The surface our nanobody covers belongs to a DUF5611 domain-containing protein from a Methanomassiliicoccales archaeon. It spans helices, strands and adjoining loops, with hydrophobic side chains lying among polar and charged ones. Every structure here is a model, so every effect on binding is a prediction, not a measurement.

Target: MMEYDIKRGHFKNIESDGLKDMLTEFFGGYQEDGDTLIANYGAMIEMRVKVLSKSSLVVETKTDTNVSDDVAMDTIRKFNKFLESATGLNSKQRRDRLSKKAKEGKL

Starting nanobody: QVQLQESGGGLVQAGGSLRLSCTVSGRIFILSNMGWFRQAAGKGREFVAAMNNAEGFPYHTDSVKGRFTISKDSAKNTMYLQMNSLKPEDTAVYYCAHDGRLTIVTKEEDYDNWGQGTQVTVSS

Backbone model:
């Protein structure tokens, strides 16, 4: 389970149906389990995503690791594009924020 | 499905270094989350470090940060744990582990596959 920062001012894009629309766009749909949204795509058997606060998104994933490299790379690309859309932060910005938290002891 | 084998453990004096290796049968899958755990005598297994390809980000627990470095060599299907400035409290059996999550995870229960372990003993 990983907690991702949501860029300041970005929450308005995911509130209400925004996150559900993104799951449909990137993964073709979603299911609901309480306040958690569930999707699958390619090698990603299950992604569980929950808005923790206006500044935080929680994601947990499970994959079939025994797939072709092409399926794996497409899955990673879609996952990272979804996270960028949902958080407003690209992969480098997400890594930089996680690295800063680790240096500060906040993980 | 995935088989892991640790090596590189042994006896070392405090302040010394060791490099642990984890060889993966077949290949390290692109979707793999790879981790190191350790278990001191009479204690539970605790998280040490992890990395995965989706995030491209290694993570180390606070007690080893700055001293231990996780890395990999995909051509050799091998993950490494470089351990520097070793302390007696680092004495443990070290395990490598594998999981198929796209995000880094730190909990023992999140890892599906485990090696047999390698003993590291740090003498004072």
């Amino acid at each position: 389970m990983m907690e991702y920062d949501i860029k300041r001012g970005h929450f308005k894009n995911i509130e209400s149906d925004g996150l559900k629309d993104m799951l449909t766009e990137f993964f073709g749909g979603y299911q609901e389990d309480g306040d958690t949204l569930i999707a699958n795509y390619g090698a990603m058997i299950e992604m569980r995503v929950k808005v923790l606060s206006k500044s935080s998104l929680v994601v947990e994933t499970k994959t079939d690791t025994n797939v072709s490299d092409d399926v794996a790379m497409d899955t990673i690309r879609k996952f990272n594009k979804f996270l960028e859309s949902a958080t407003g932060l690209n992969s480098k910005q997400r890594r930089d924020r996680l690295s800063k938290k680790a240096k500060e002891g906040k993980l | 499905q995935v088989q892991l084998q640790e090596s590189g453990g042994g006896l070392v004096q405090a302040g010394g270094s060791l490099r642990l290796s984890c060889t993966v049968s077949g290949r390290i899958f692109i979707l793999s989350n790879m981790g190191w755990f350790r278990q001191a005598a009479g204690k539970g297994r605790e998280f040490v470090a992890a990395m995965n390809n989706a995030e491209g980000f290694p993570y180390h627990t606070d007690s080893v940060k700055g001293r231990f470095t996780i890395s990999k060599d995909s051509a050799k299907n091998t993950m490494y744990l470089q351990m520097n400035s070793l302390k007696p409290e680092d004495t443990a059996v070290y395990y490598c582990a594998h999981d198929g999550r796209l995000t880094i995870v730190t909990k023992e229960e999140d890892y599906d596959n485990w090696g047999q372990g390698t003993q590291v003993t740090v003498s004072s």

Numbering is sequential along each chain, with no antibody scheme. At the start, the binder's CDR1 lies against the target's Asp69, Ala72 and Ile76, while CDR2 reaches from the target's Tyr4 to Arg95, Ser99 and Ala102. CDR3 hydrogen-bonds to a target strand at Thr61 and Thr63. All substitutions are in the binder, and each mutant is built on, and compared with, the best design so far, which we call the reference.

## R27K, F57Y, Y59W, L102F

If the binder undergoes these four substitutions, its complex with the target is predicted to form much less readily. In the reference, the binder's Arg27 forms a salt bridge with target Asp69, Phe57 and Tyr59 lean on a target helix, and Leu102 nestles against the target's Met44, Thr61, Thr63 and Phe79. Three of these side chains grow, which could crowd the interface, but the mutant cannot be placed reliably and we cannot single one out.

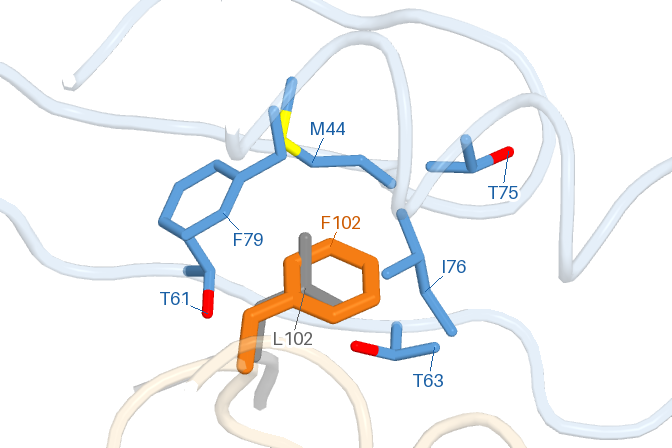
L102F near target Met44, Thr61 and Phe79, with the old side chain gray, the new one orange and target residues blue. Throughout, dashed lines are the polar contacts of just the one model drawn; the text follows the consensus of the predictions, so the two can differ.

## F29N, I30S, F57L, T103R

Predicted binding after F29N, I30S, F57L and T103R: reduced. No dependable binding position emerges. The binder's Ile30 had rested on target Asp69 and Ala72, and its Thr103 on target Met2, Tyr4 and Phe79. A long, charged arginine seems ill suited to that hydrophobic patch, though the other substitutions may contribute.

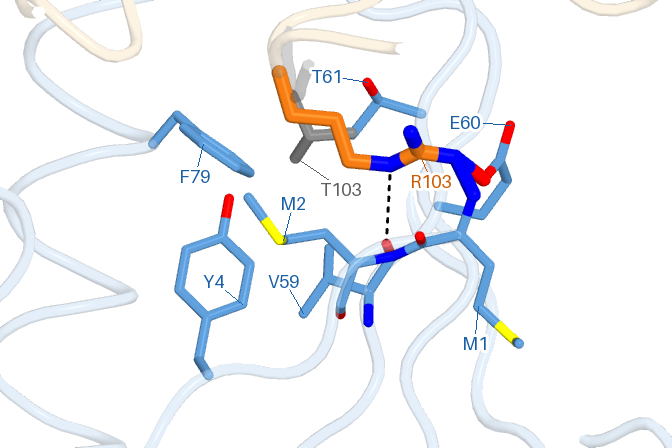
T103R beside target Met2, Tyr4 and Phe79.

## D110E

Bearing D110E, the binder is expected to bind the target more strongly. In CDR3, Asp110 had no lasting contact, whereas glutamate, one carbon longer with the same charge, just grazes target Met1. The binder's Glu55 also gains target Phe79 and its Thr103 gains target Val59, while its Leu31 leaves target Thr65. The benefit may lie in this resettling as much as in the extra reach. This mutant becomes the reference.

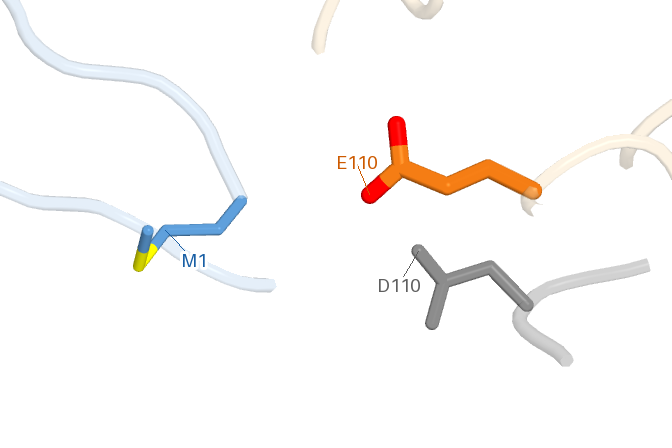
D110E beside target Met1.

## I28V, L31T, A54K, T103V

With these four substitutions, the complex is predicted to form far less readily. The binder's Ile28 had touched target Thr65, and its Leu31 and Ala54 both met target Ile76. Shortening the CDR1 side chains while putting lysine at 54 could spoil that hydrophobic fit, and valine at 103 removes a hydroxyl. With no trustworthy model of the complex, the cause stays open.

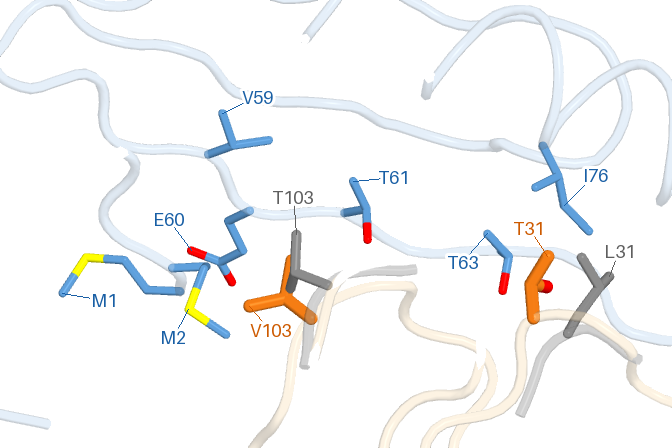
L31T and T103V with target residues including Met2, Val59, Thr63 and Ile76.

## R27S, I30L, Y59P, L102Y

Computed binding after R27S, I30L, Y59P and L102Y: sharply reduced. The binder's placement becomes uncertain. Serine at 27 cannot keep the salt bridge to target Asp69, proline constrains the CDR2 backbone, and tyrosine puts a large ring where Leu102 fitted against target Met44 and Phe79. Any of these could matter.

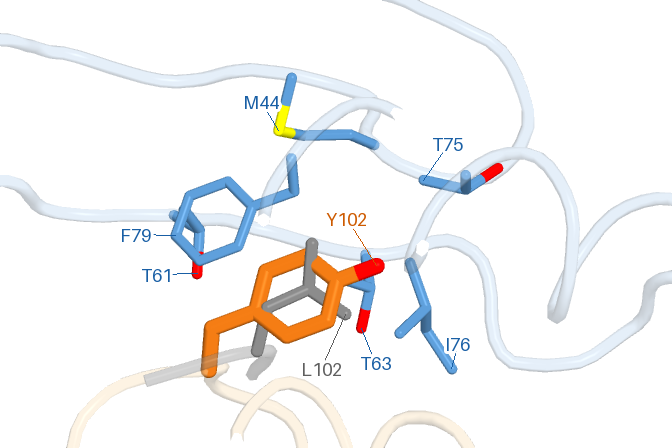
L102Y among target Met44, Thr61, Thr63 and Phe79.

## I28N, E55L, L102W, T103W

Carrying these four substitutions, the binder is predicted to bind much less strongly. Leucine cannot reproduce the hydrogen bond from the binder's Glu55 to target Tyr4, or its salt bridge to target Arg94. Adjacent tryptophans also ask for far more room in CDR3. Both are plausible costs, but there is no convincing bound arrangement to inspect.

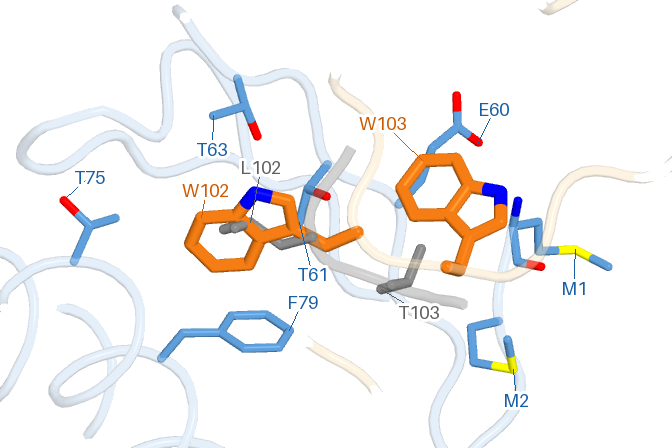
L102W and T103W near target Met2, Thr61, Thr63 and Phe79.

## F57H

If the binder undergoes F57H, we expect its complex to form less readily. Histidine lies against target Arg95 just as phenylalanine did, and the binder's Glu55 slips off target Phe79. The contacts say little more; perhaps a smaller, more polar ring covers this helix less well.

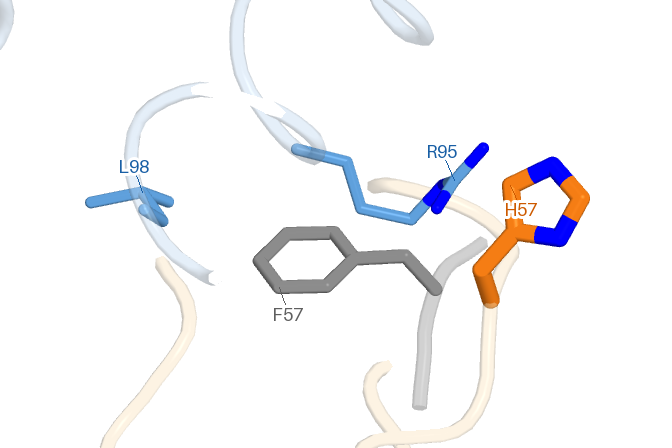
F57H beside target Arg95 and Leu98.

## N33T, N53L, R101S, I104L

Modelled binding after N33T, N53L, R101S and I104L: improved. The binder's Arg101 only brushed the target, whereas Ser101 makes a backbone hydrogen bond to target Thr63. Leu104 keeps isoleucine's contact with target Met2, and neither Thr33 nor Leu53 holds a steady contact.

In CDR1, Leu31 now packs against and hydrogen-bonds to target Thr63, and Ile30 reaches target Ile76. That apparently outweighs losses elsewhere, including the bond from the binder's Ala54 to target Asn80. We cannot divide the credit, and all four substitutions enter the reference.

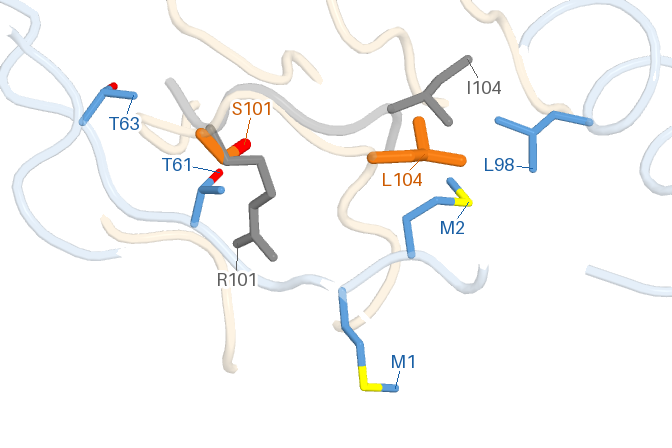
I104L and R101S near target Met2, Thr61 and Thr63.

## L31I, S101L, L102I, L104F

Bearing these four substitutions, the binder is expected to bind far less strongly, and it finds no reliable position. Its Leu31 and Leu102 each fitted against several target residues, including Thr63. Isoleucine is just as hydrophobic but branches closer to the backbone, so shape may matter here. The added bulk at 101 and 104 is another candidate.

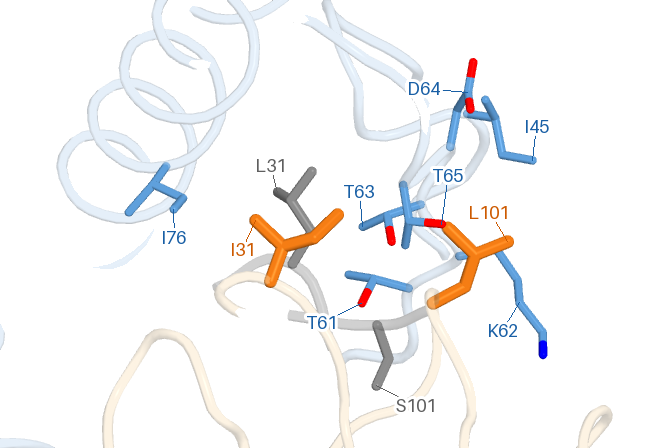
L31I and S101L, laid onto the earlier design's pose, near target Thr61, Thr63, Thr65 and Ile76.

## L102Y

If the binder undergoes L102Y alone, its complex is predicted to form much less readily. Leucine had fitted among the target's Met44, Thr61, Thr63 and Phe79, with its backbone bonded to Thr61. With tyrosine, the modelled placement is no longer dependable. We can infer a snug site that suits leucine's shape, consistent with the earlier mutants carrying phenylalanine, tyrosine, tryptophan or isoleucine here.

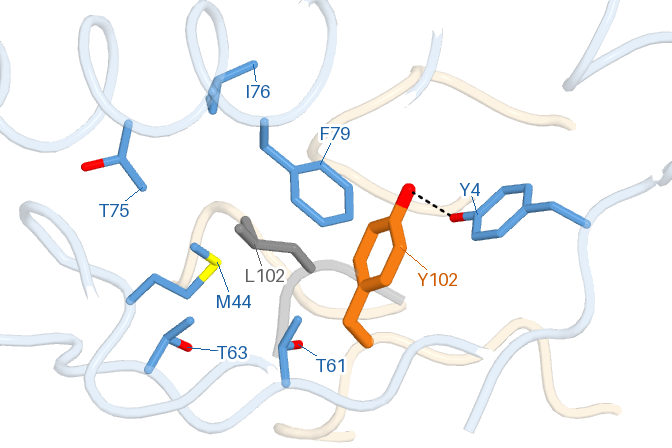
L102Y surrounded by target Tyr4, Met44, Thr61, Thr63 and Phe79.

## F29S

Predicted binding after F29S: greatly improved. The binder's Phe29 made no steady contact, while the small serine settles against target Thr65, taking over from neighboring Ile28. The binder's Asp99 also comes against target Lys62, though its Leu31 loses target Ala43. Removing the ring may let CDR1 sit more comfortably, but these modest shifts hardly explain so large a gain. F29S joins the reference.

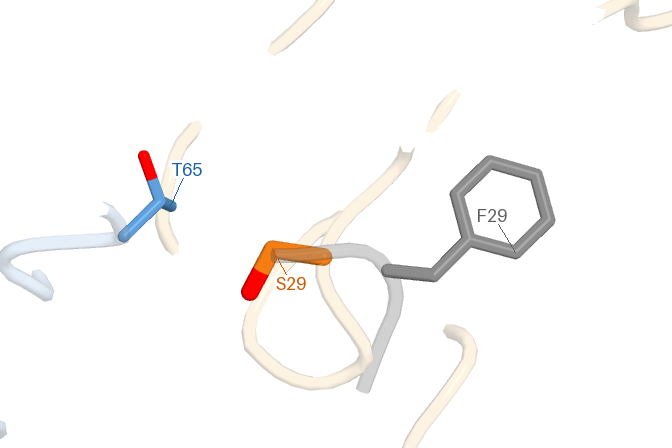
F29S beside target Thr65.

## L31Y, D99Y, K107L, E110I

With these four substitutions, the binder is computed to bind much less strongly. Its Asp99 had formed a salt bridge with target Lys62, and its Glu110 had hydrogen-bonded to the backbone of target Met1. Both carboxylates disappear, while a bulky ring replaces Leu31 against target Ala72 and Ile76. The complex cannot be modelled with confidence, so we cannot separate these costs.

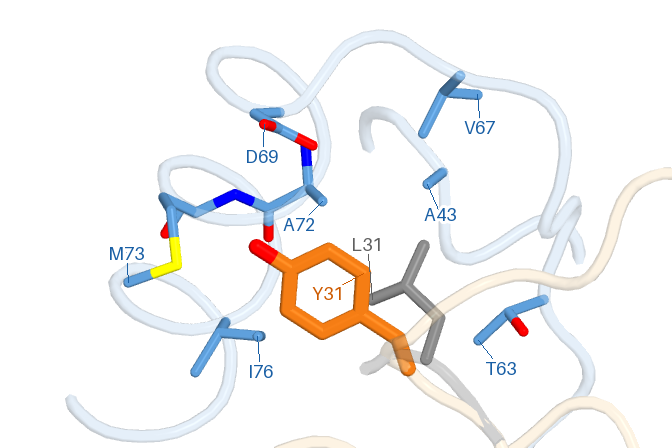
L31Y, laid onto the earlier design's pose, near target Thr63, Ala72 and Ile76.

## D99V, S101T, L104I

If the binder undergoes these three substitutions, its complex is expected to form less readily. Thr101 adds hydrogen bonding to target Thr61, and Ile104 still touches target Met2, but Val99 gives up the salt bridge to target Lys62. The binder's Glu55 also loses its bond to target Tyr4, and its Leu102 leaves target Met44. The lost charge pair is a reasonable suspect, and the new bonding evidently does not make up for the losses.

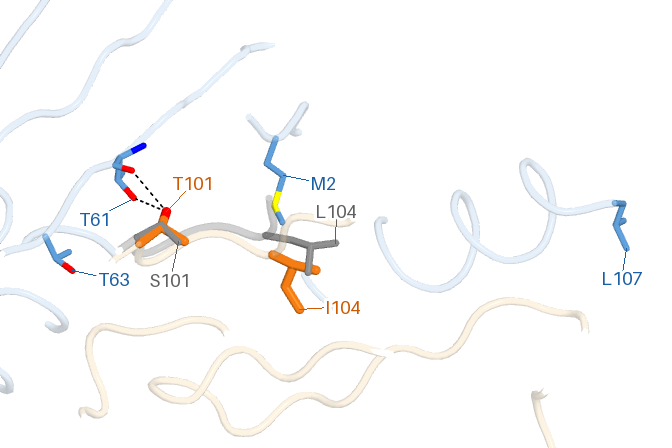
S101T and L104I near target Met2, Thr61 and Thr63.

## L104D

Computed binding after L104D: severely reduced. The binder's Leu104 had rested on target Met2, and with aspartate no credible placement remains. Leucine and isoleucine both make that contact, so a hydrophobic side chain seems to be needed. A carboxylate there would have to shed water with little in return.

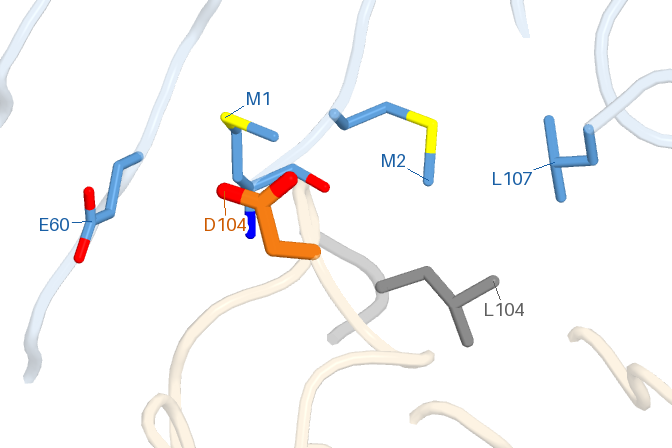
L104D, laid onto the earlier design's pose, near target Met1, Met2, Glu60 and Leu107.

## F57D

Bearing F57D, the binder is predicted to bind less strongly. In this reference its Phe57 covers target Leu98 and Ser99, whereas aspartate only skims Ser99. Together with the histidine result, this suggests that the helix prefers a broad nonpolar partner, even with target Arg95 nearby.

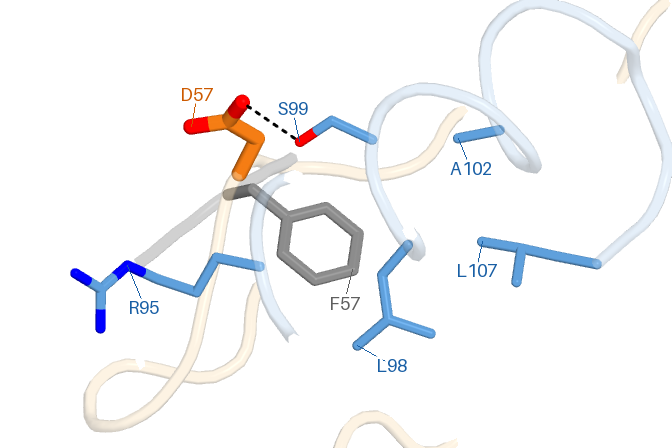
F57D near target Arg95, Leu98 and Ser99.

## S32A, G56D, P58T

If the binder undergoes these three substitutions, its complex is predicted to form more readily. Ala32 grazes target Thr65 as serine did, Asp56 just reaches target Arg95, and Thr58 stays out of steady contact. The binder's Glu55, however, gains packing on target Tyr4 and a backbone hydrogen bond to target Arg95. Replacing a glycine and a proline may reshape CDR2 helpfully, though no substitution is tested alone. All three pass into the reference.

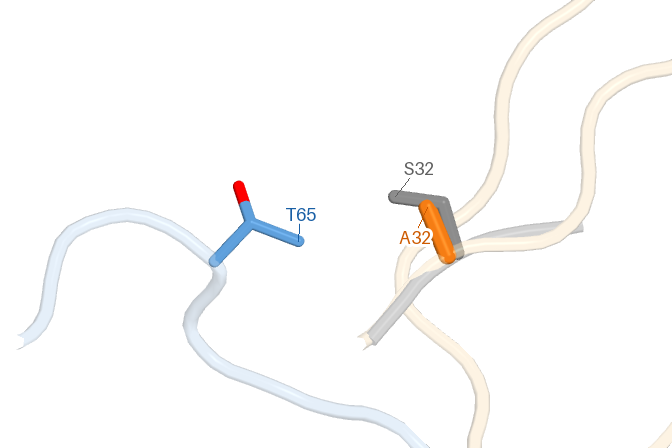
S32A beside target Thr65.

## G100R

Modelled binding after G100R: reduced. Arginine keeps glycine's backbone-to-backbone hydrogen bond with target Thr63 and adds packing on target Thr65. Despite some other gains, the binder's Asp99 loses its salt bridge to target Lys62, and its Ser101 trades a bond to target Thr63 for one to Thr61. A large side chain here seems to disturb its neighbors, and the reference stands.

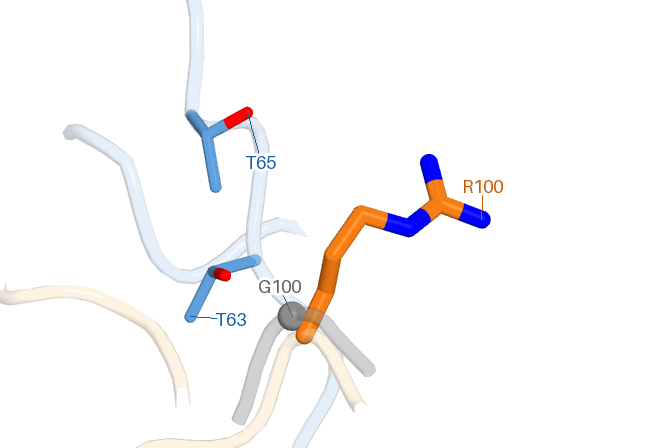
G100R beside target Thr63 and Thr65.

## What this target wants

The best design carries F29S, S32A, N33T, N53L, G56D, P58T, R101S, I104L and D110E. Its interface is modelled with confidence, and it is predicted to bind far better than the starting nanobody.

Final nanobody: QVQLQESGGGLVQAGGSLRLSCTVSGRISILATMGWFRQAAGKGREFVAAMNLAEDFTYHTDSVKGRFTISKDSAKNTMYLQMNSLKPEDTAVYYCAHDGSLTLVTKEEEYDNWGQGTQVTVSS

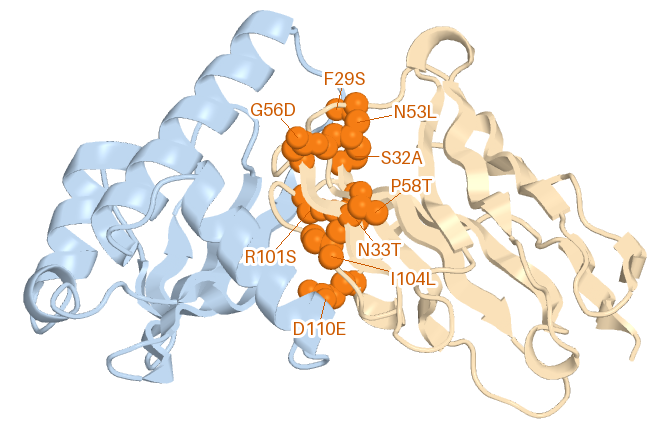
The whole final complex, with the target pale blue, the binder pale orange and side chains that differ from the start as orange spheres.

The predictions favor a CDR3 that follows the target's strand at Thr61 and Thr63 through backbone hydrogen bonds, with glycine at 100 and a small residue at 101. They favor leucine at 102 against target Met44 and Phe79, and an aliphatic residue at 104 on target Met2. Between them, the binder's Thr103 meets target Tyr4 and Phe79, though it is never varied alone. Nearby, the binder's Asp99 and Asp112 pair with target Lys62, and glutamate at 110 reaches target Met1.

In CDR1, the models prefer serine to phenylalanine at 29, and retain Leu31 against target Ala72 and Ile76 and Arg27 opposite target Asp69. In CDR2, they favor phenylalanine at 57 over target Leu98, with Glu55 bonding to target Tyr4.

The clearest things to avoid are tyrosine at 102, aspartate at 104, histidine or aspartate at 57, and arginine at 100. Overall, the predictions favor preserving the close hydrophobic fits and adjusting the loosely engaged residues around them.